# Fitting a minibinder to a putative lipoate-protein ligase A

Let's begin with a leucine on a target helix, a greasy side chain surrounded by glutamates and arginines. It belongs to a putative lipoate-protein ligase A from Planctomycetota.

Here is the target: MNSDDTADNTDMQRVEFHSHDPRDQLAVDEALLLEADAGERGESFRTWSFDQPVVVLGRSSRIADEVDLQYCQSMEIPVLRRCTGGASVVGGPGCMMYTVVLSVARHPELAKIDAAHRYVMQRVLSAVQAQVPAARQQGICDLTINDRKCSGNSLRVSRTHVLYHGTILHDADLELLARCLCHAPRQPEYRRERDHGDFVTNVALDPGRLAVDLAVRFGVDHSIGTVPLETALRLREDRYSNEKWHHRH

And here is our 65-residue starting binder: SKIEKLIKEAFGVKDPKEKNEIIDKIKEELKITPPDKEAAIKEAEKYKKSNLLLYLYLKEIIEKS

Here is the predicted structure of the unmutated complex.
């Protein structure tokens, strides 16, 4: 076993990166997965945010089914597509984003989607509960307060790694979210067909404390990982600056 | 821009010698003769607000040269 692959290894590196351009933020997340899959880096952790409202489609989300495109265009809210699955989300101020890239070699069970959700959500839920004890997990991977969802999560499993990322709503503009999104294509049973305004909520917590707590719970060591600049720039040019990618469905 | 075209061209090349020739053209577009890292970084700064990833990548190339 190589020195970087032990079960007790705390070699997950924090990556520090921020951009006002949401396309850069999405490109960095995918770049971390691609570089890990190429053997160029190990496991990564980052927390970040979008500086402005943005709709982020899942890889296969259909715009007509999920997004009020006319409203988004009128409000100059970008509609972008991420490389991971799942339904569309609305990011922006008051939404904390987190990203983890996990090695399947270190945790072979993570090749299974349900196990990846349990692994990540156990840690995320515990961190949220440290500030808000009433938080619960419902459905597959939702964090809830009083049956209202305060998170969005998605993942992509590659040959050797899992990219898992998500959002925690702590001071989000819930009315804006409801206006940008028309319909959730997959609804958990506990939603009971509620509109977005009745289904989503904020969890009142300090995002800075949450970011620190998440890093501890994912075993992030003290070293800072490099930003995957070349890979992210290539993805920005080829995918995230490409309107055909964002509007492919 | 010409620099963005050259960056895209460099990403498509696997031969290190050919890639280095493109990097030299990028340095020429940053108006470096002879190499002056401080002046090149200052020229690259015009991309900082419009394309942060490009700026940071150019800075890395300049600093490693």
């Amino acid at each position: 076993m190589n020195s970087d692959d032990t079960a007790d290894n705390t070699d997950m590196q924090r990556v520090e990166f921020h951009s006002h351009d949401p396309r850069d933020q999405l490109a960095v997340d995918e770049a971390l997965l691609l570089e890990a899959d190429a053997g160029e880096r190990g496991e990564s952790f980052r927390t970040w945010s979008f500086d402005q409202p943005v709709v982020v489609l899942g890889r296969s989300s259909r715009i007509a089914d999920e997004v009020d495109l006319q409203y988004c265009q009128s409000m100059e809210i970008p509609v972008l597509r991420r490389c991971t699955g799942g339904a569309s989300v609305v990011g922006g101020p008051g939404c904390m984003m987190y990203t983890v890239v996990l090695s399947v070699a270190r945790h072979p069970e993570l090749a299974k989607i349900d196990a990846a959700h349990r692994y990540v959500m156990q840690r995320v839920l515990s961190a949220v509960q440290a500030q808000v004890p009433a938080a619960r997990q419902q459905g597959i991977c939702d964090l809830t307060i009083n049956d209202r969802k305060c998170s969005g999560n998605s993942l992509r499993v590659s040959r050797t790694h899992v990219l898992y990322h998500g959002t925690i709503l702590h001071d989000a503009d819930l009315e804006l979210l409801a206006r940008c999104l028309c319909h959730a294509p997959r609804q958990p049973e506990y939603r009971r067909e509620r509109d977005h305004g009745d289904f989503v909520t904020n969890v009142a917590l300090d995002p800075g404390r949450l970011a620190v707590d998440l890093a501890v719970r994912f075993g992030v060591d003290h070293s800072i990982g490099t930003v995957p600049l070349e890979t992210a720039l290539r993805l920005r040019e080829d995918r995230y600056s490409n309107e055909k990618w964002h509007h492919r469905h | 821009s010409k620099i963005e075209k050259l960056i895209k061209e460099a990403f498509g090349v696997k031969d290190p010698k050919e890639k280095n020739e493109i990097i030299d053209k990028i340095k020429e577009e940053l108006k470096i003769t002879p190499p002056d890292k401080e002046a090149a970084i200052k020229e690259a700064e015009k991309y900082k607000k419009s394309n942060l990833l490009l700026y940071l990548y150019l800075k890395e190339i300049i600093e490693k040269s």

Every structure and every judgment about binding comes from computation, and nothing is measured.

That leucine is the target's Leu233. The binder's fourth helix meets it with Leu53, Leu54 and Tyr57, and Phe11 joins from the first helix. A script chooses the mutations, always applying them to the best design so far.

## The target's loop and neighbouring helix

Our first mutant combines p.Leu52Pro and p.Ile61Leu in the fourth helix. Leu52 rests against the target's Phe17 and Ser19, while Ile61 has no lasting contact. The verdict is about unchanged predicted binding, so we keep neither. Pro52 meets target His20 and Asp21, and the binder's backbone gains hydrogen bonds from Lys49 to His20 and from Leu53 to target Asp24. Gains and losses may cancel.

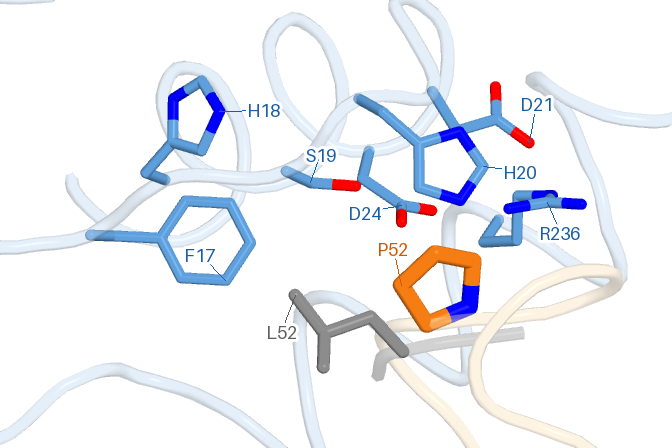
Here is p.Leu52Pro, old side chain gray and new orange, with target residues including Phe17, Ser19 and His20 in blue. The close-ups each come from a single predicted structure, whose polar contacts are dashed; only those that persist from model to model count as bonds in the text.

Next come p.Ser50Gly and p.Asn51Leu. Ser50, in the third helix, grazes target Arg236; Asn51, in the following loop, brushes Leu233, Arg236 and Glu237. In silico, the pair should lower affinity sharply. No reliable bound arrangement emerges. Perhaps glycine loosens the helix, or leucine suits these charged neighbours poorly.

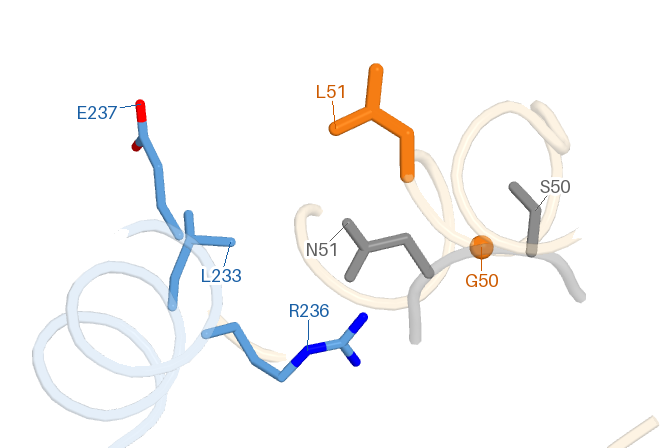
We see p.Asn51Leu and p.Ser50Gly beside target Leu233, Arg236 and Glu237.

Now take p.Phe11Tyr with p.Leu52Thr. Phe11 lies against target Glu230, Leu233 and Arg234, and Leu52 against Phe17 and Ser19. As a result of these mutations, predicted affinity falls. Tyr11 retains only Arg234, while Thr52 hydrogen-bonds to Ser19 but leaves Phe17. Lost hydrophobic contact may be the cost, although binder Tyr57 picks up target Leu229.

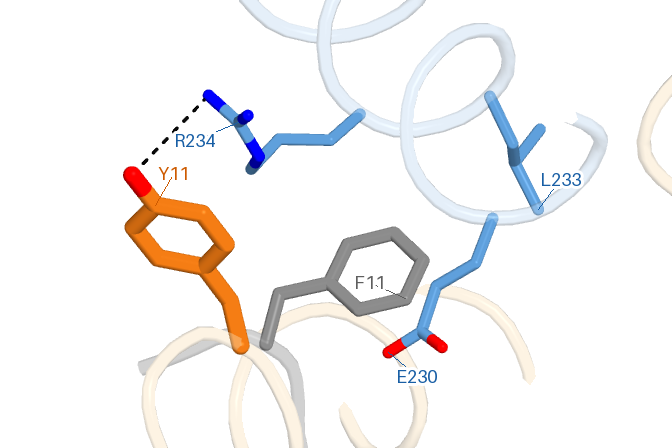
This is p.Phe11Tyr near target Glu230, Leu233 and Arg234.

## The binder's second helix and nearby loops

This mutant joins p.Asn20Tyr, in the second helix, to p.Leu52Pro and p.Ile61Leu. Of the old residues, only Leu52 steadily touches the target, at Phe17 and Ser19. The modelled complex seems about as tightly bound, so the starting design stays. The proline's contacts and the backbone hydrogen bonds reappear, while Tyr20 finds no partner and apparently adds little.

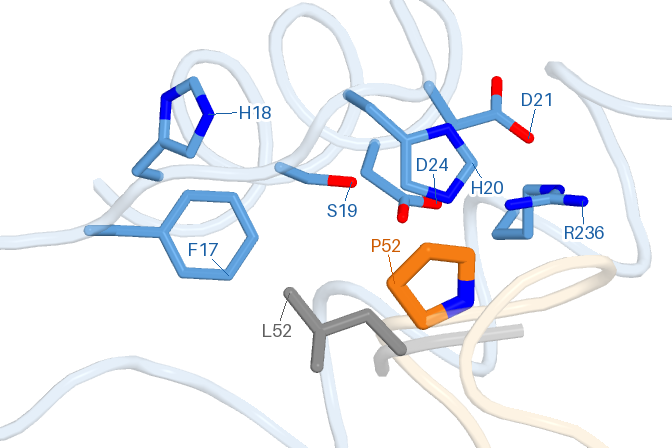
Target Phe17, His20, Asp21 and Asp24 appear around p.Leu52Pro.

Now p.Asn20Tyr comes with p.Pro34Asn and p.Ser50Met. Asn20 and the loop residue Pro34 have no regular partners, and Ser50 skims target Arg236. This mutant is predicted to bind better than the best design so far, and we carry all three mutations forward.

Tyr20 now lies against target Leu233 and Arg234 and hydrogen-bonds to the latter's backbone, while Asn34 and Met50 make no lasting contact. The binder seems to have shifted: Phe11 loses its contacts, Lys19 trades a salt bridge with target Glu230 for packing against Glu237, and Asn51 hydrogen-bonds to Glu237. The tyrosine plausibly helps, but the previous mutant suggests that it depends on its companions.

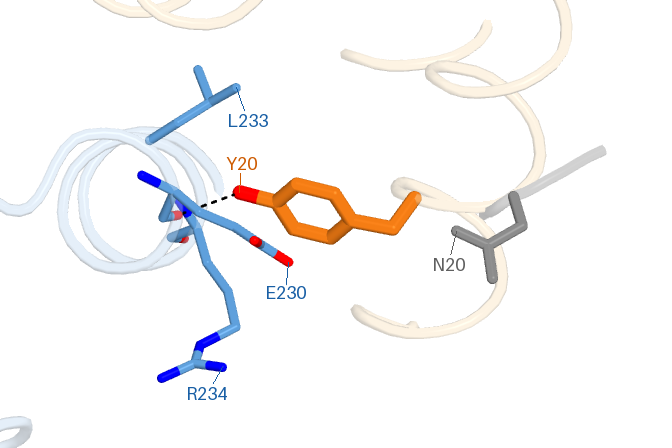
With the old binder laid onto the new pose, p.Asn20Tyr appears beside target Glu230, Leu233 and Arg234.

We next try p.Asp15Ser in a loop and p.Lys31Glu in the second helix, where neither old residue holds a target contact. The verdict is greatly reduced predicted binding. The replacements have no steady partners either, so contacts don't explain this.

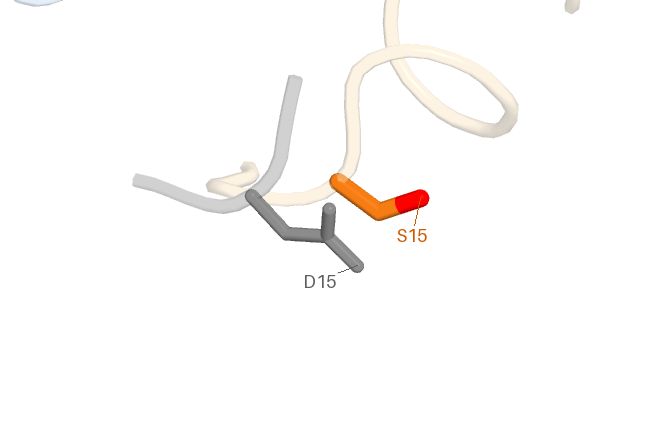
Here is p.Asp15Ser, with no target residue close enough to draw.

Consider p.Phe11Lys, p.Lys14Tyr and p.Tyr57His. Phe11 and the loop residue Lys14 lack steady contacts, but Tyr57 leans on target Glu230 and Leu233. In silico, the trio should lower affinity substantially. The binder cannot be placed with confidence. Histidine may cover Leu233 less well, or a charge at position 11 may disturb the fold.

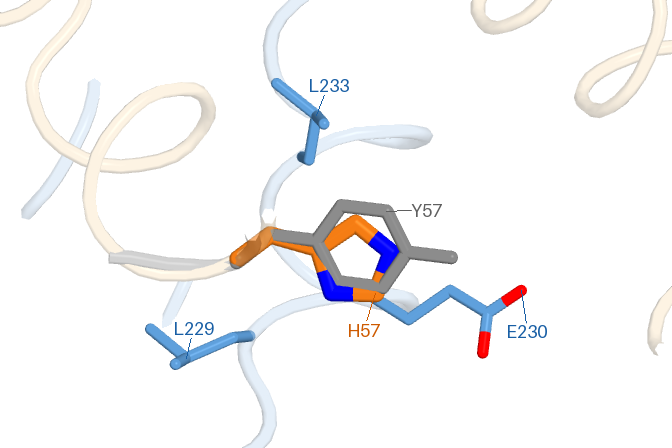
We see p.Tyr57His by target Leu229, Glu230 and Leu233.

Now p.Asp15Ser returns with p.Asp36Asn, changing loop aspartates that have no steady target partners. Predicted affinity is essentially neither gained nor lost, and we keep neither mutation. The new residues also stay out of contact. Since Ser15 is tolerated here, suspicion for its earlier result falls on p.Lys31Glu, which is never tested alone.

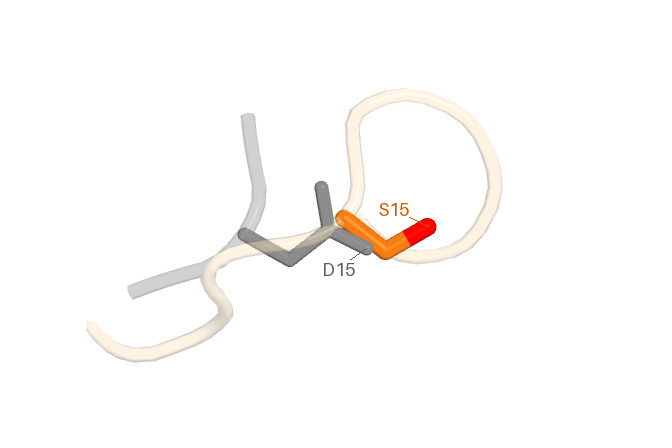
The old binder is laid onto the new pose for p.Asp15Ser, with no target residue near enough to show.

Our next pair is p.Phe11Asn and p.Pro16Arg. Phe11 remains disengaged from the target, and Pro16, starting the second helix, just reaches target Asp238. The modelled complex seems far more loosely bound. There is no dependable pose to inspect, but losing either an aromatic ring or a helix-starting proline could unsettle the binder.

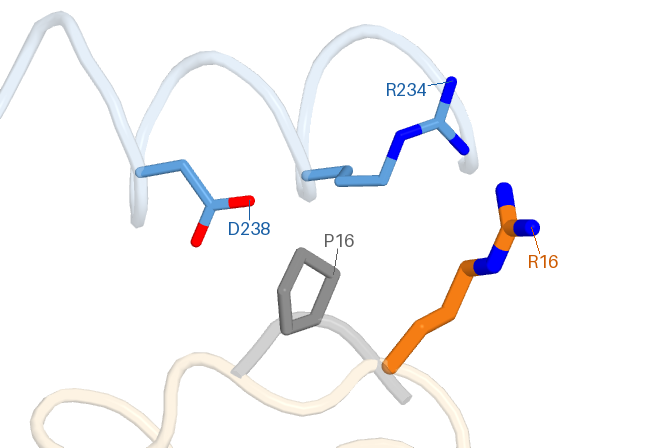
This is p.Pro16Arg near target Arg234 and Asp238.

What about p.Phe11Gln with p.Lys19Ala? Of these, only Lys19 rests on the target, at Glu237. This mutant is expected to bind far worse than the best design so far. Its placement is uncertain. Alanine probably cannot reach Glu237, and Phe11 may support the binder's own structure.

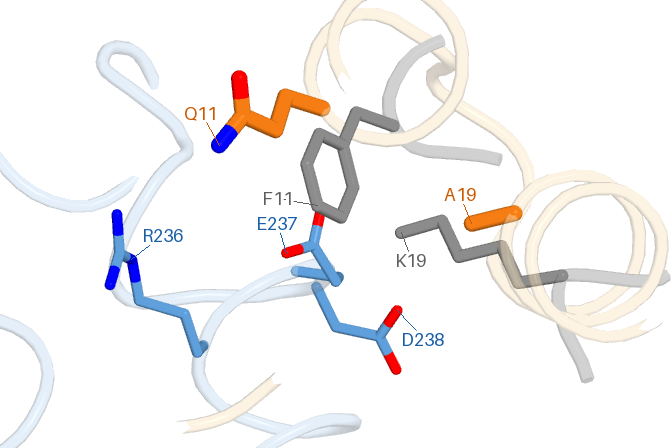
Target Arg236, Glu237 and Asp238 accompany p.Phe11Gln and p.Lys19Ala.

## The turn into the binder's fourth helix

Here we combine p.Tyr20Ile, p.Asn51Gln and p.Leu52Lys. Tyr20 engages target Leu233 and Arg234, Asn51 hydrogen-bonds to Glu237, and Leu52 covers Phe17 and Ser19. The verdict is much weaker predicted binding. Ile20 loses contact, Gln51 rests on target Arg236 instead, and Lys52 touches Ser19 and hydrogen-bonds to the target's His18 backbone. That bond apparently cannot make up for the lost packing and polar contacts.

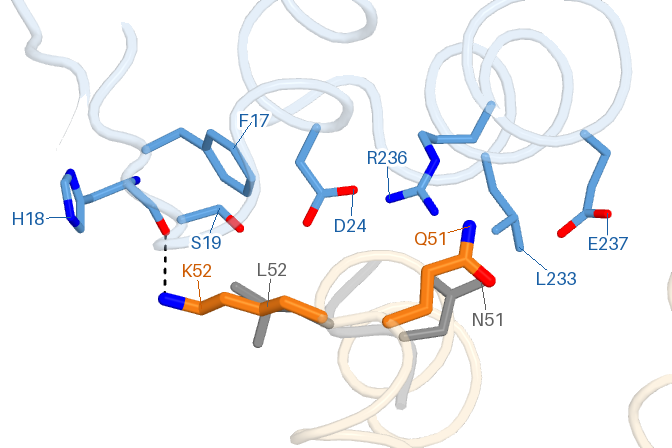
We see p.Leu52Lys and p.Asn51Gln with target Phe17, His18, Ser19, Arg236 and Glu237.

Next, p.Phe11Asn accompanies p.Leu52Phe. Phe11 has no regular target partner, while Leu52 meets Phe17 and Ser19. In silico, affinity should drop steeply. No convincing complex forms. The larger ring might crowd the target's loop, but losing Phe11 could be enough.

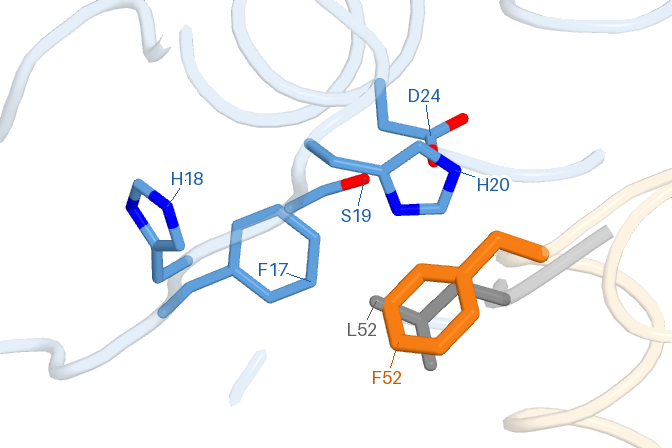
Here p.Leu52Phe sits by target Phe17, Ser19 and His20.

Now take p.Tyr20Lys, p.Asn51Tyr and p.Leu54Val. Tyr20 and Leu54 both touch target Leu233, and Tyr20 and Asn51 hydrogen-bond to Arg234 and Glu237, respectively. As a result of these mutations, much predicted affinity is lost. Without a trustworthy pose, we can only suspect poorer coverage of Leu233 and broken hydrogen bonds.

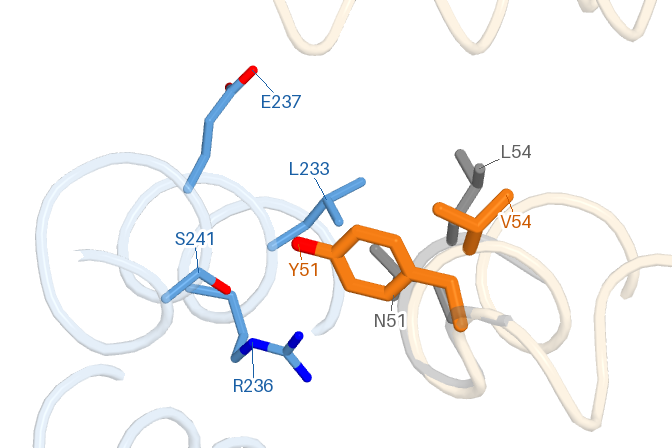
Target Leu233, Arg236, Glu237 and Ser241 appear with p.Asn51Tyr and p.Leu54Val.

We then pair p.Lys2Ile with p.Leu52Pro. Lys2, in the first helix, has no lasting contact; Leu52 still lies on target Phe17 and Ser19. The modelled complex seems far more tightly bound, and both mutations go forward.

Pro52 and binder Lys49 settle against target His20, Pro16 reaches target Glu237, and Tyr57 adds Leu229. Ile2 finds no partner. Proline restricts the backbone and often suits a helix's start, so it may help seat the binder. Yet mutants carrying it on the starting design showed no gain, so the benefit may depend on the mutations we kept earlier, or on Ile2.

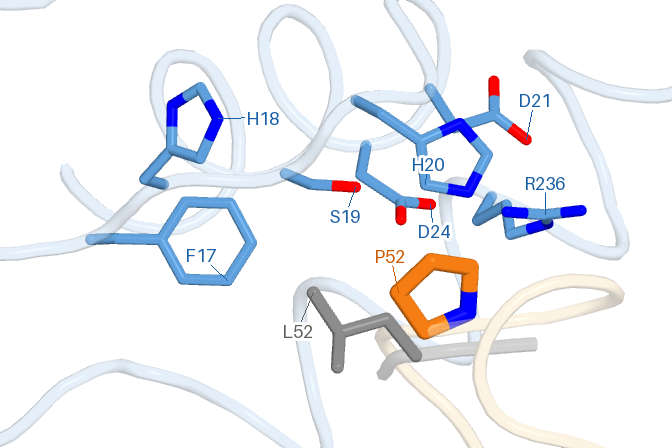
This view shows p.Leu52Pro with target Phe17, Ser19, His20 and Asp21.

Now consider p.Lys19Val and p.Pro52Ala, replacing residues that touch target Glu237 and His20, respectively. This mutant is predicted to be a far worse binder than the best design so far. Its position on the target is unresolved. Losing lysine's reach, proline's rigidity or both could be responsible.

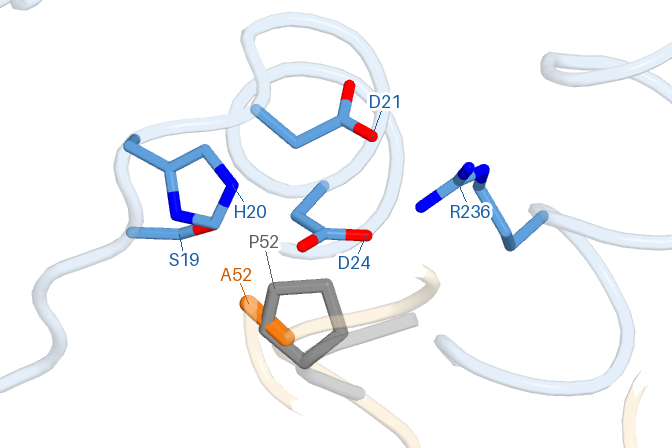
Here is p.Pro52Ala near target Ser19, His20 and Asp21.

## The whole interface

The overall best carries p.Lys2Ile, p.Asn20Tyr, p.Pro34Asn, p.Ser50Met and p.Leu52Pro. Its interface is confidently modelled, and its predicted binding is far better than the starting design's.

Its sequence is: SIIEKLIKEAFGVKDPKEKYEIIDKIKEELKITNPDKEAAIKEAEKYKKMNPLLYLYLKEIIEKS

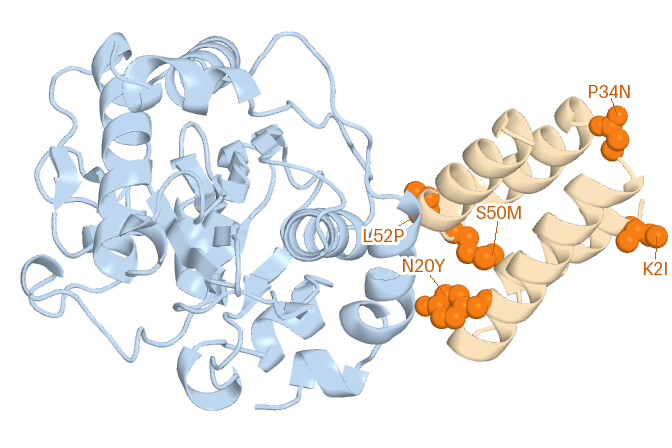
The final complex shows the target in pale blue, the binder in pale orange, and side chains that differ from the start as orange spheres.

So what does this target want? The predictions favor a hydrophobic centre, with binder Leu53, Leu54, Leu56 and Tyr57 covering the patch formed by target Phe17, Leu229 and Leu233. Beside it, in this setting, they favor proline at position 52 against target His20, which also takes a hydrogen bond from Lys49's backbone.

Along the charged rim, they favor side chains that pack and offer polar groups. Binder Tyr20 hydrogen-bonds to target Asp238 and the Arg234 backbone, and Tyr57 to Glu230. Target Glu237 takes a hydrogen bond from the short amide of Asn51 and lies against Pro16 and the long, positive Lys19.

The predictions disfavor mutants that replace Tyr20, Asn51, Lys19 or Tyr57, make position 11 polar, or reverse the charge at 31. Those mutations all come with companions, so individual blame is uncertain, but even residues without a steady target contact appear to matter.